Student: The target is a putative adenylylsulphate kinase from an unclassified Hyphomicrobium, and the binder is a small helical protein. Here is the target sequence: MRKILIIGPPGSGKSTLARTLASKLPAVTFEGNEFAASAQLTCPIEIARHLGWVADQVAKSGQFVIANLCCETEDIRDAFQAHRSAYIIWVDRLKTASVSRFDRPPIFNIRVTMPGTPEQWASRIAIAIRRSVGAETRLCV
And this is the starting binder, our first template: SNMAKALKNQLKKARKLEKEVEEAEASSKASKKEVKRLKDQLFMVLTGFQYLMKKYKDDPSFNPLFEEFKKIKKSTKHFFQ
Every result we discuss, structure or binding, is computed by a model; none of it has been measured. The first mutant is Q41->K, on the binder's helix 2. Q41 packs against the target's W53. Is Q41->K an upgrade?

Tutor: No, it's predicted to be more of a sidegrade. K41 only grazes W53, and the binder's N9 lets go of the target's S61, but M3 gains a backbone hydrogen bond to the target's Q63. Perhaps these small gains and losses cancel out. The template stays as it was.

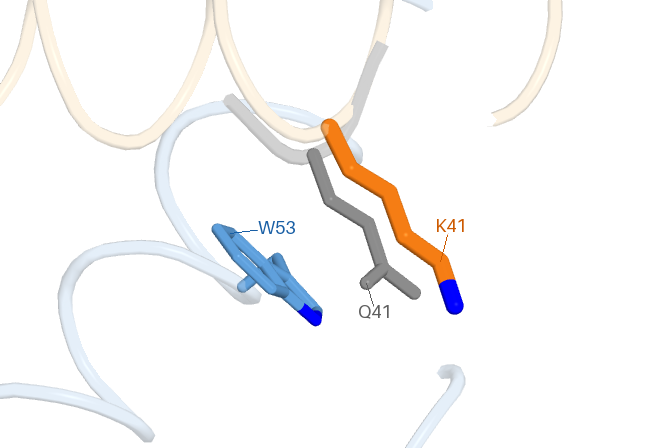
Close-up of Q41->K, with the old side chain in gray, the new one in orange and the target's W53 in blue. These views use one predicted model apiece and draw its polar contacts as dashes; the description keeps to bonds found in a majority of the models.

Student: Next is L52->F, also on helix 2. L52 lies against the target's F30. I would like to ask, if you don't mind, whether L52->F is bad news for the binding of the binder.

Tutor: Yes, the prediction is bad news: this mutant ranks worse. The model finds no docked arrangement it trusts, so there are no new contacts to read. Phenylalanine is bulkier than leucine, and there may not be room for it here. We keep the template.

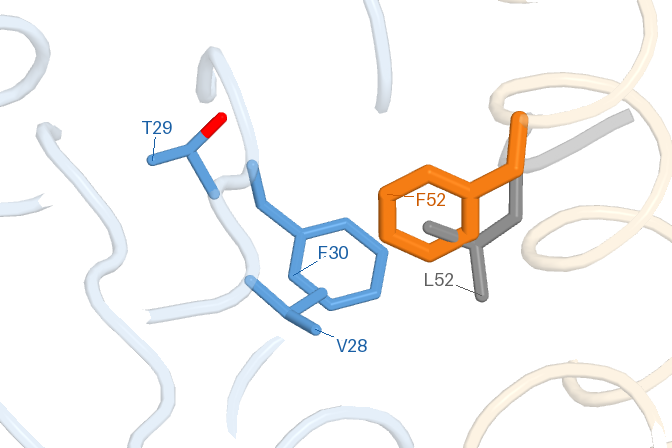
Close-up of L52->F with the target's V28, T29 and F30.

Student: Now V45->I, on helix 2, where V45 packs on the target's W53. Can V45->I be regarded as beneficial for engagement of the target?

Tutor: Yes, it is predicted to be beneficial, and the mutant becomes the new template. The contacts don't really say why. I45 touches W53 more lightly than V45 did, while the binder's K55 gains a hydrogen bond to the backbone of the target's T29. The larger greasy side chain may help in ways a contact list misses.

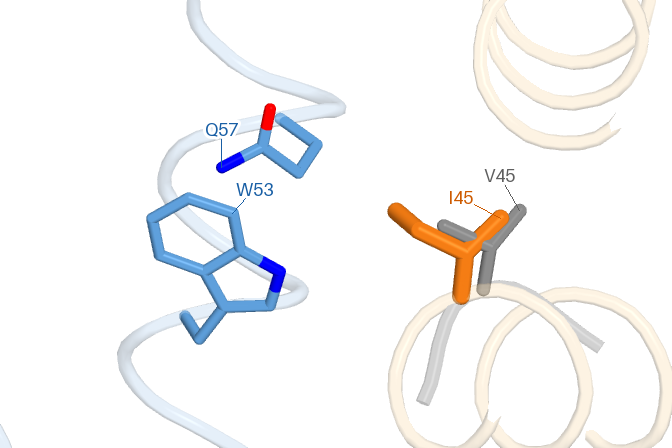
Close-up of V45->I with the target's W53 and Q57.

Student: The next mutant carries two mutations on helix 1, N2->H and K5->A. In the current template, neither N2 nor K5 has a steady contact with the target. Is the N2->H, K5->A variant predicted to be the better binder here?

Tutor: Yes, it's predicted better, and it becomes the template. H2 now packs on the target's S61, while A5 still touches nothing. The binder's Q10 loses its contact with the target's Q57. Histidine's larger ring may simply reach more than asparagine did, but the two mutations came together, so neither can take the credit alone.

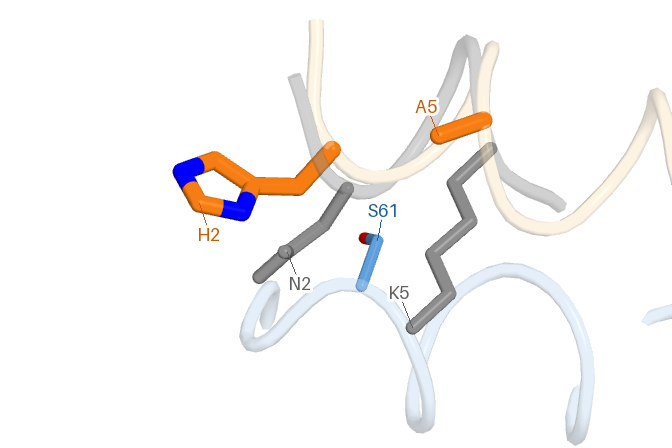
Close-up of N2->H and K5->A, with the old binder laid onto the new pose and the target's S61 drawn.

Student: G48->I, on helix 2. G48 only brushes the target's W53 and V54. Is G48->I an upgrade?

Tutor: No, it's predicted to be a severe downgrade. The model can no longer place the binder with confidence. Glycine has no side chain, so isoleucine probably brings bulk to a spot with no space for it. The template is unchanged.

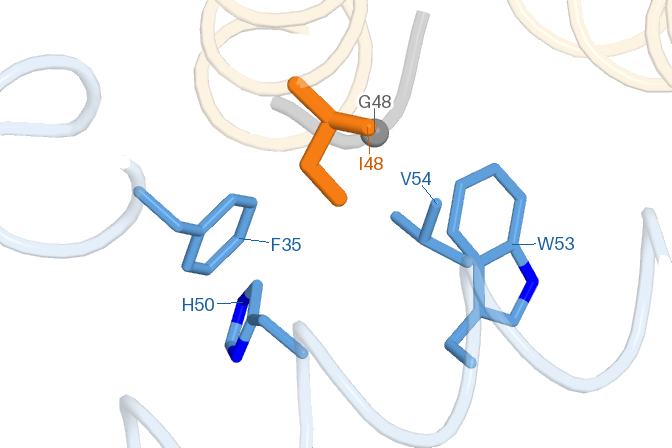
Close-up of G48->I with the target's F35, H50, W53 and V54.

Student: L7->V, on helix 1. L7 packs on the target's Q57. I would like to ask, if you don't mind, whether L7->V is bad news for the binding of the binder.

Tutor: Yes, very bad news, according to the prediction. V7 has no steady contact with the target, and the whole pose shifts. The binder's M3 trades the target's V58 and S61 for A27 and V28, and W53 loses Q10 but gains Q41. Valine is shorter than leucine and may not reach far enough. The template stands.

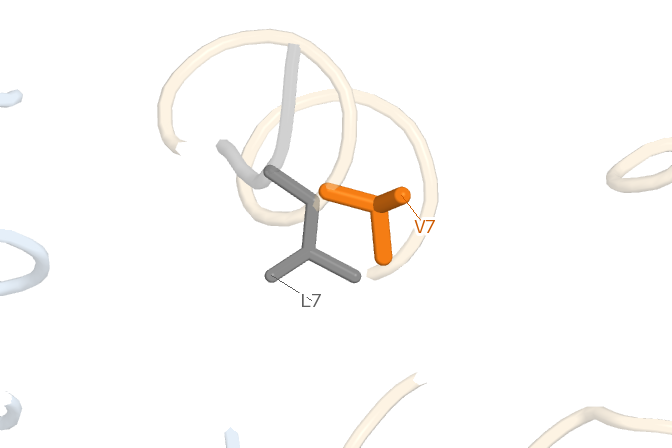
Close-up of L7->V, with the old binder laid onto the new pose and no target residue close enough to be drawn.

Student: Back to position 48, this time with G48->D. As before, the glycine barely meets W53 and V54. Can G48->D be regarded as beneficial for engagement of the target?

Tutor: No, it is predicted to be strongly detrimental, and again no trustworthy pose emerges. Aspartate is smaller than isoleucine and charged, yet it fares badly too. That suggests the problem is having any side chain here, not just a greasy one. We stay with the template.

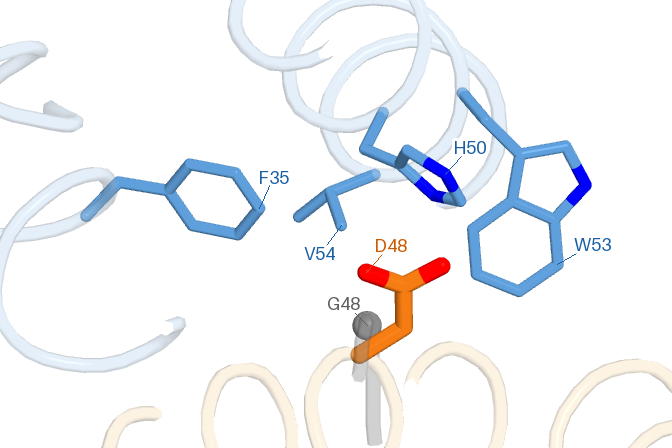
Close-up of G48->D with the target's F35, H50, W53 and V54.

Student: F49->K, next door on helix 2. F49 packs on the target's W53. Is the F49->K variant predicted to be the better binder here?

Tutor: No, it's predicted far worse. K49 makes no steady contact, and the binder's L7 and Q10 also lose their hold on Q57 and W53 respectively. Q10 does pick up Q57, and H2 gains a hydrogen bond to the backbone of S61, but that evidently isn't enough. Swapping a greasy aromatic ring for a charged chain is the likely cause. The template stays.

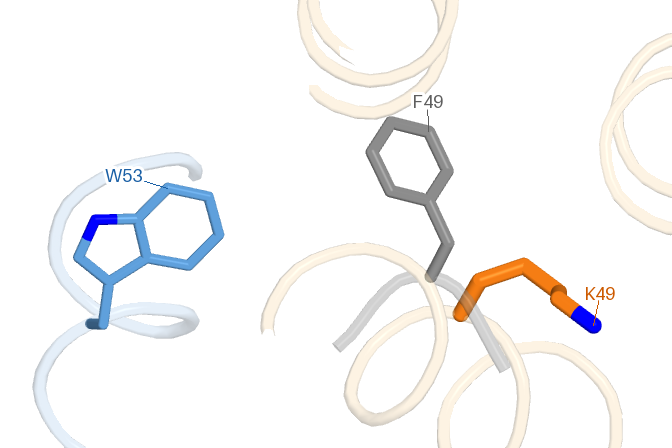
Close-up of F49->K with the target's W53.

Student: L52->S now. In this template L52 packs on the target's V54. Is L52->S an upgrade?

Tutor: No, a marked downgrade by the prediction. S52 only skims the target's V28 and F30, the pose shifts, and L7 loses Q57. Serine is small and polar, so it probably can't supply the greasy contact that leucine gives. The template is kept.

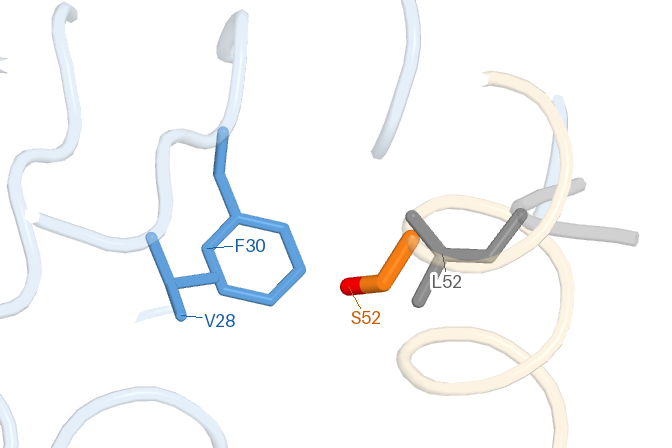
Close-up of L52->S, with the old binder laid onto the new pose and the target's V28 and F30 drawn.

Student: K54->M, further along helix 2. K54 just grazes the target's S38. I would like to ask, if you don't mind, whether K54->M is bad news for the binding of the binder.

Tutor: No, the prediction is good news, and this mutant is the new template. M54 packs on the target's E34, the binder's Y51 gains a hydrogen bond to E34, and Q10 regains Q57, although F49 loses W53. Methionine's uncharged, flexible chain may settle against the surface more readily than lysine's charged one.

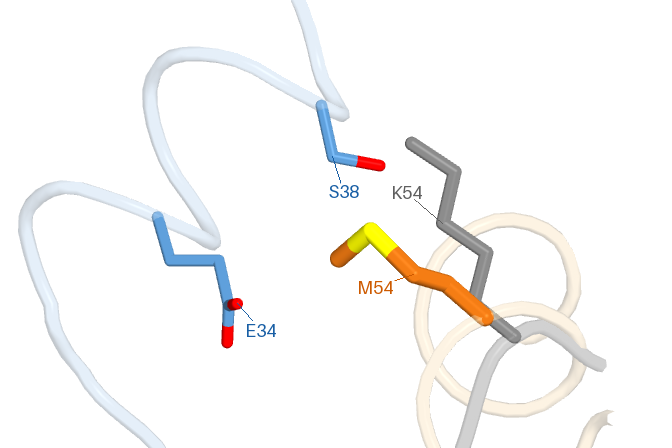
Close-up of K54->M with the target's E34 and S38.

Student: Q10->M, on helix 1. Q10 packs on the target's W53 and Q57. Can Q10->M be regarded as beneficial for engagement of the target?

Tutor: Yes, it is predicted to be beneficial, and it moves into the template. M10 itself makes only light contact with the target's V54 and V58. The pose shifts: H2 now packs on Q63, and M3 packs on V28 and forms a backbone hydrogen bond to Q63. In exchange, Y51 loses its hydrogen bond to E34. A greasy side chain may suit the two valines better than a polar one.

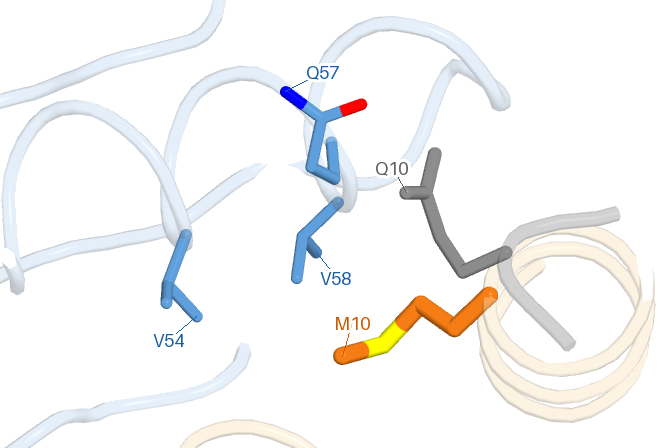
Close-up of Q10->M, with the old binder laid onto the new pose and the target's V54, Q57 and V58 drawn.

Student: A double mutant: M10->T on helix 1 and M44->Y on helix 2. M10 lightly touches V54 and V58, while M44 packs on the target's H50 and W53. Is the M10->T, M44->Y variant predicted to be the better binder here?

Tutor: No, it's predicted comparable, so the template stays. T10 packs on Q57 and V58, with hydrogen bonds to S61 and to the backbone of Q57. Y44 keeps H50 and adds A39 and L41, but gives up W53. One mutation may be offsetting the other; the pair can't tell us.

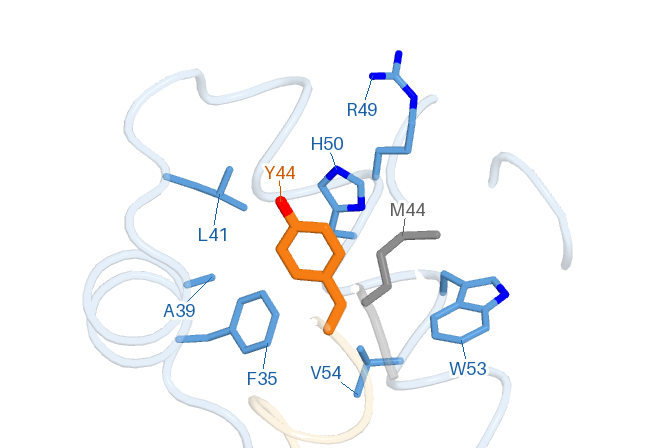
Close-up of M44->Y with the target's F35, A39, L41, R49, H50, W53 and V54.

Student: Another pair: K16->E on helix 1 and G48->I on helix 2. K16 has no steady contact, and G48 now brushes the target's F30, F35 and V54. Is this pair an upgrade?

Tutor: No, it's predicted to be a steep downgrade, with no reliable pose. The earlier G48->I result makes the isoleucine the natural suspect, but this mutant can't clear K16->E. The template remains.

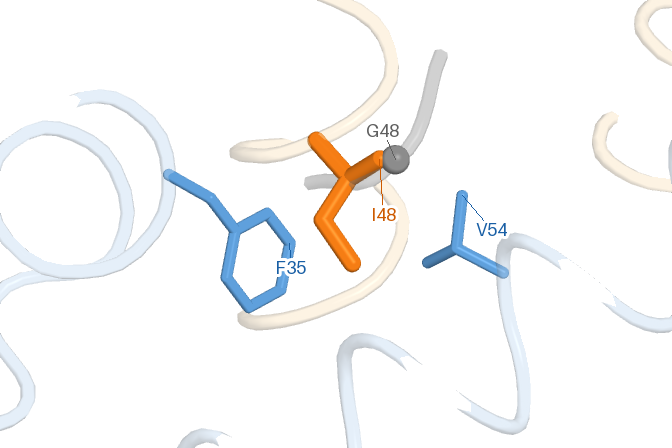
Close-up of G48->I, from the mutant that also carries K16->E, with the target's F35 and V54.

Student: K13->Y on helix 1 with Q41->S on helix 2. Both old residues pack on the target's W53. I would like to ask, if you don't mind, whether this pair is bad news for the binding of the binder.

Tutor: Yes, the prediction is bad news: it ranks worse. Yet Y13 packs on both W53 and Q57, and S41 still touches W53. Elsewhere, H2 leaves Q63 for P26 and A27, and M3 loses its backbone hydrogen bond to Q63. Those losses may matter, but blame can't be split between the two mutations. We keep the template.

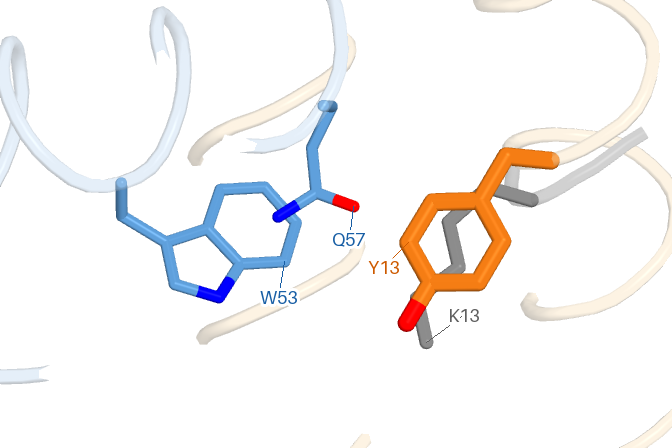
Close-up of K13->Y with the target's W53 and Q57.

Student: G48->I by itself, on the current template. The glycine brushes F30, F35 and V54. Can G48->I be regarded as beneficial for engagement of the target?

Tutor: No, it is predicted to be severely detrimental, and once more the model has no pose it trusts. With K16 left alone, the isoleucine is enough to cause the collapse, most likely through its bulk. The template holds.

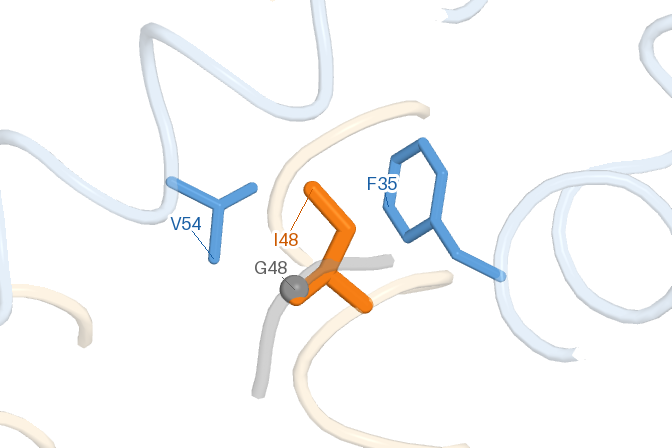
Close-up of G48->I alone with the target's F35 and V54.

Student: S1->Q, in the loop before helix 1, with I45->L on helix 2. S1 touches nothing steadily; I45 packs on the target's W53 and Q57. Is the S1->Q, I45->L variant predicted to be the better binder here?

Tutor: No, it's predicted worse. Q1 touches nothing, and L45 keeps both W53 and Q57, so the direct contacts don't explain the drop. The binder's K13 does lose W53. Leucine is as greasy as isoleucine but shaped differently, which may matter, though S1->Q came along too. The template stays.

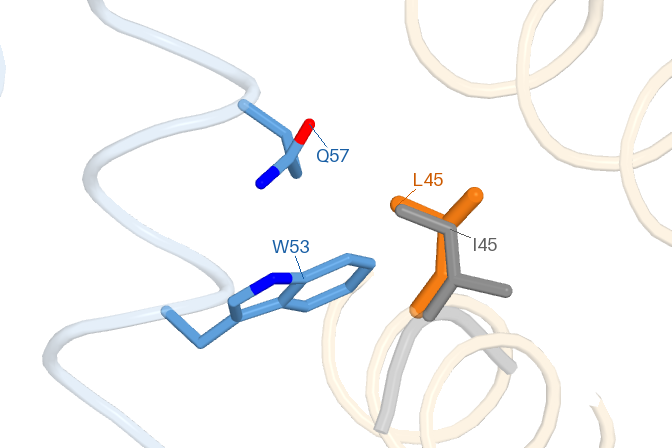
Close-up of I45->L with the target's W53 and Q57.

Student: K55->D, near the end of helix 2. K55 hydrogen-bonds to the target's T29, both side chain and backbone. Is K55->D an upgrade?

Tutor: No, more of a sidegrade, by the prediction. D55 has no steady contact, so both hydrogen bonds go. N9 swaps its hydrogen bond to S61 for packing, and H2 picks up P26 and A27. Perhaps the lysine's bonds were worth little, or the new contacts make up for them. The template is unchanged.

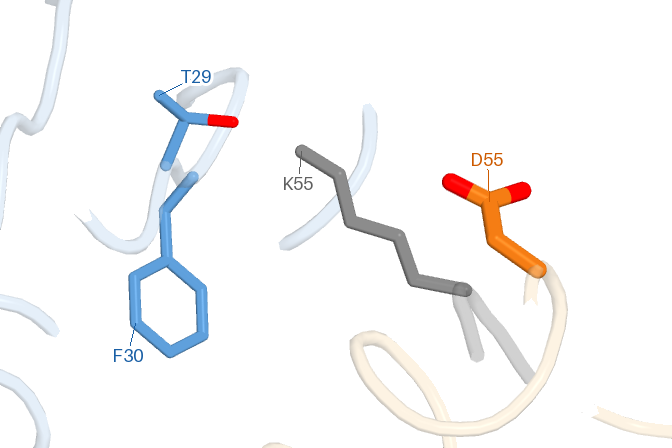
Close-up of K55->D with the target's T29 and F30.

Student: So which design finishes on top?

Tutor: The template that came out of Q10->M. It carries N2->H, K5->A, Q10->M, V45->I and K54->M, and is predicted to be a far better binder than the start, with a confident pose. Its sequence: SHMAAALKNMLKKARKLEKEVEEAEASSKASKKEVKRLKDQLFMILTGFQYLMMKYKDDPSFNPLFEEFKKIKKSTKHFFQ

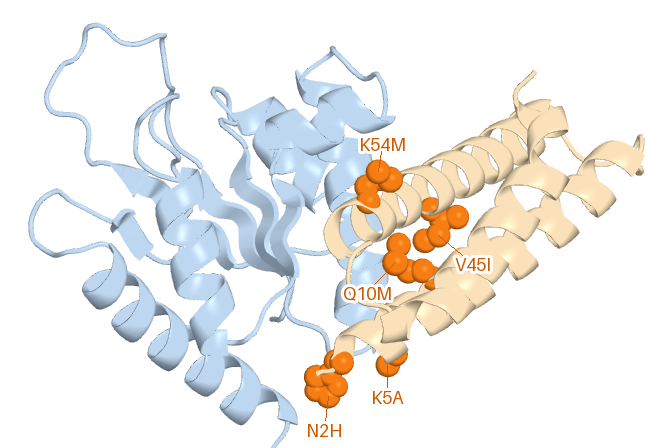
The whole final complex, with the target in pale blue, the binder in pale orange and the side chains that differ from the start as orange spheres.

Student: What, then, does this target want from a binder?

Tutor: The predictions favor two helices laid against a mostly greasy patch around the target's F30, V54, W53 and V58. Position 48 should stay glycine: both side chains tried there ruin the prediction. Positions 7 and 52 want leucine, since a shorter, bulkier or polar replacement does worse. Position 49 wants its phenylalanine rather than lysine, even though its contact with W53 fades in the final pose.

At 45, isoleucine beats valine, and leucine looks poorer, though that test included S1->Q. At 10 and 54, methionine is favored over the original polar or charged residue; threonine at 10 may also serve, but it was only tried beside M44->Y. Histidine at 2 and alanine at 5 help as a pair.

Some positions are more forgiving. K55 can become aspartate at little predicted cost, and Q41 could become lysine in the starting design. Changing K13 and Q41 together is best avoided. Two features were never tested, but look worth keeping: D40's salt bridge with the target's R49, and Y51, which packs on F30, E34 and F35 and hydrogen-bonds to the backbone of E31.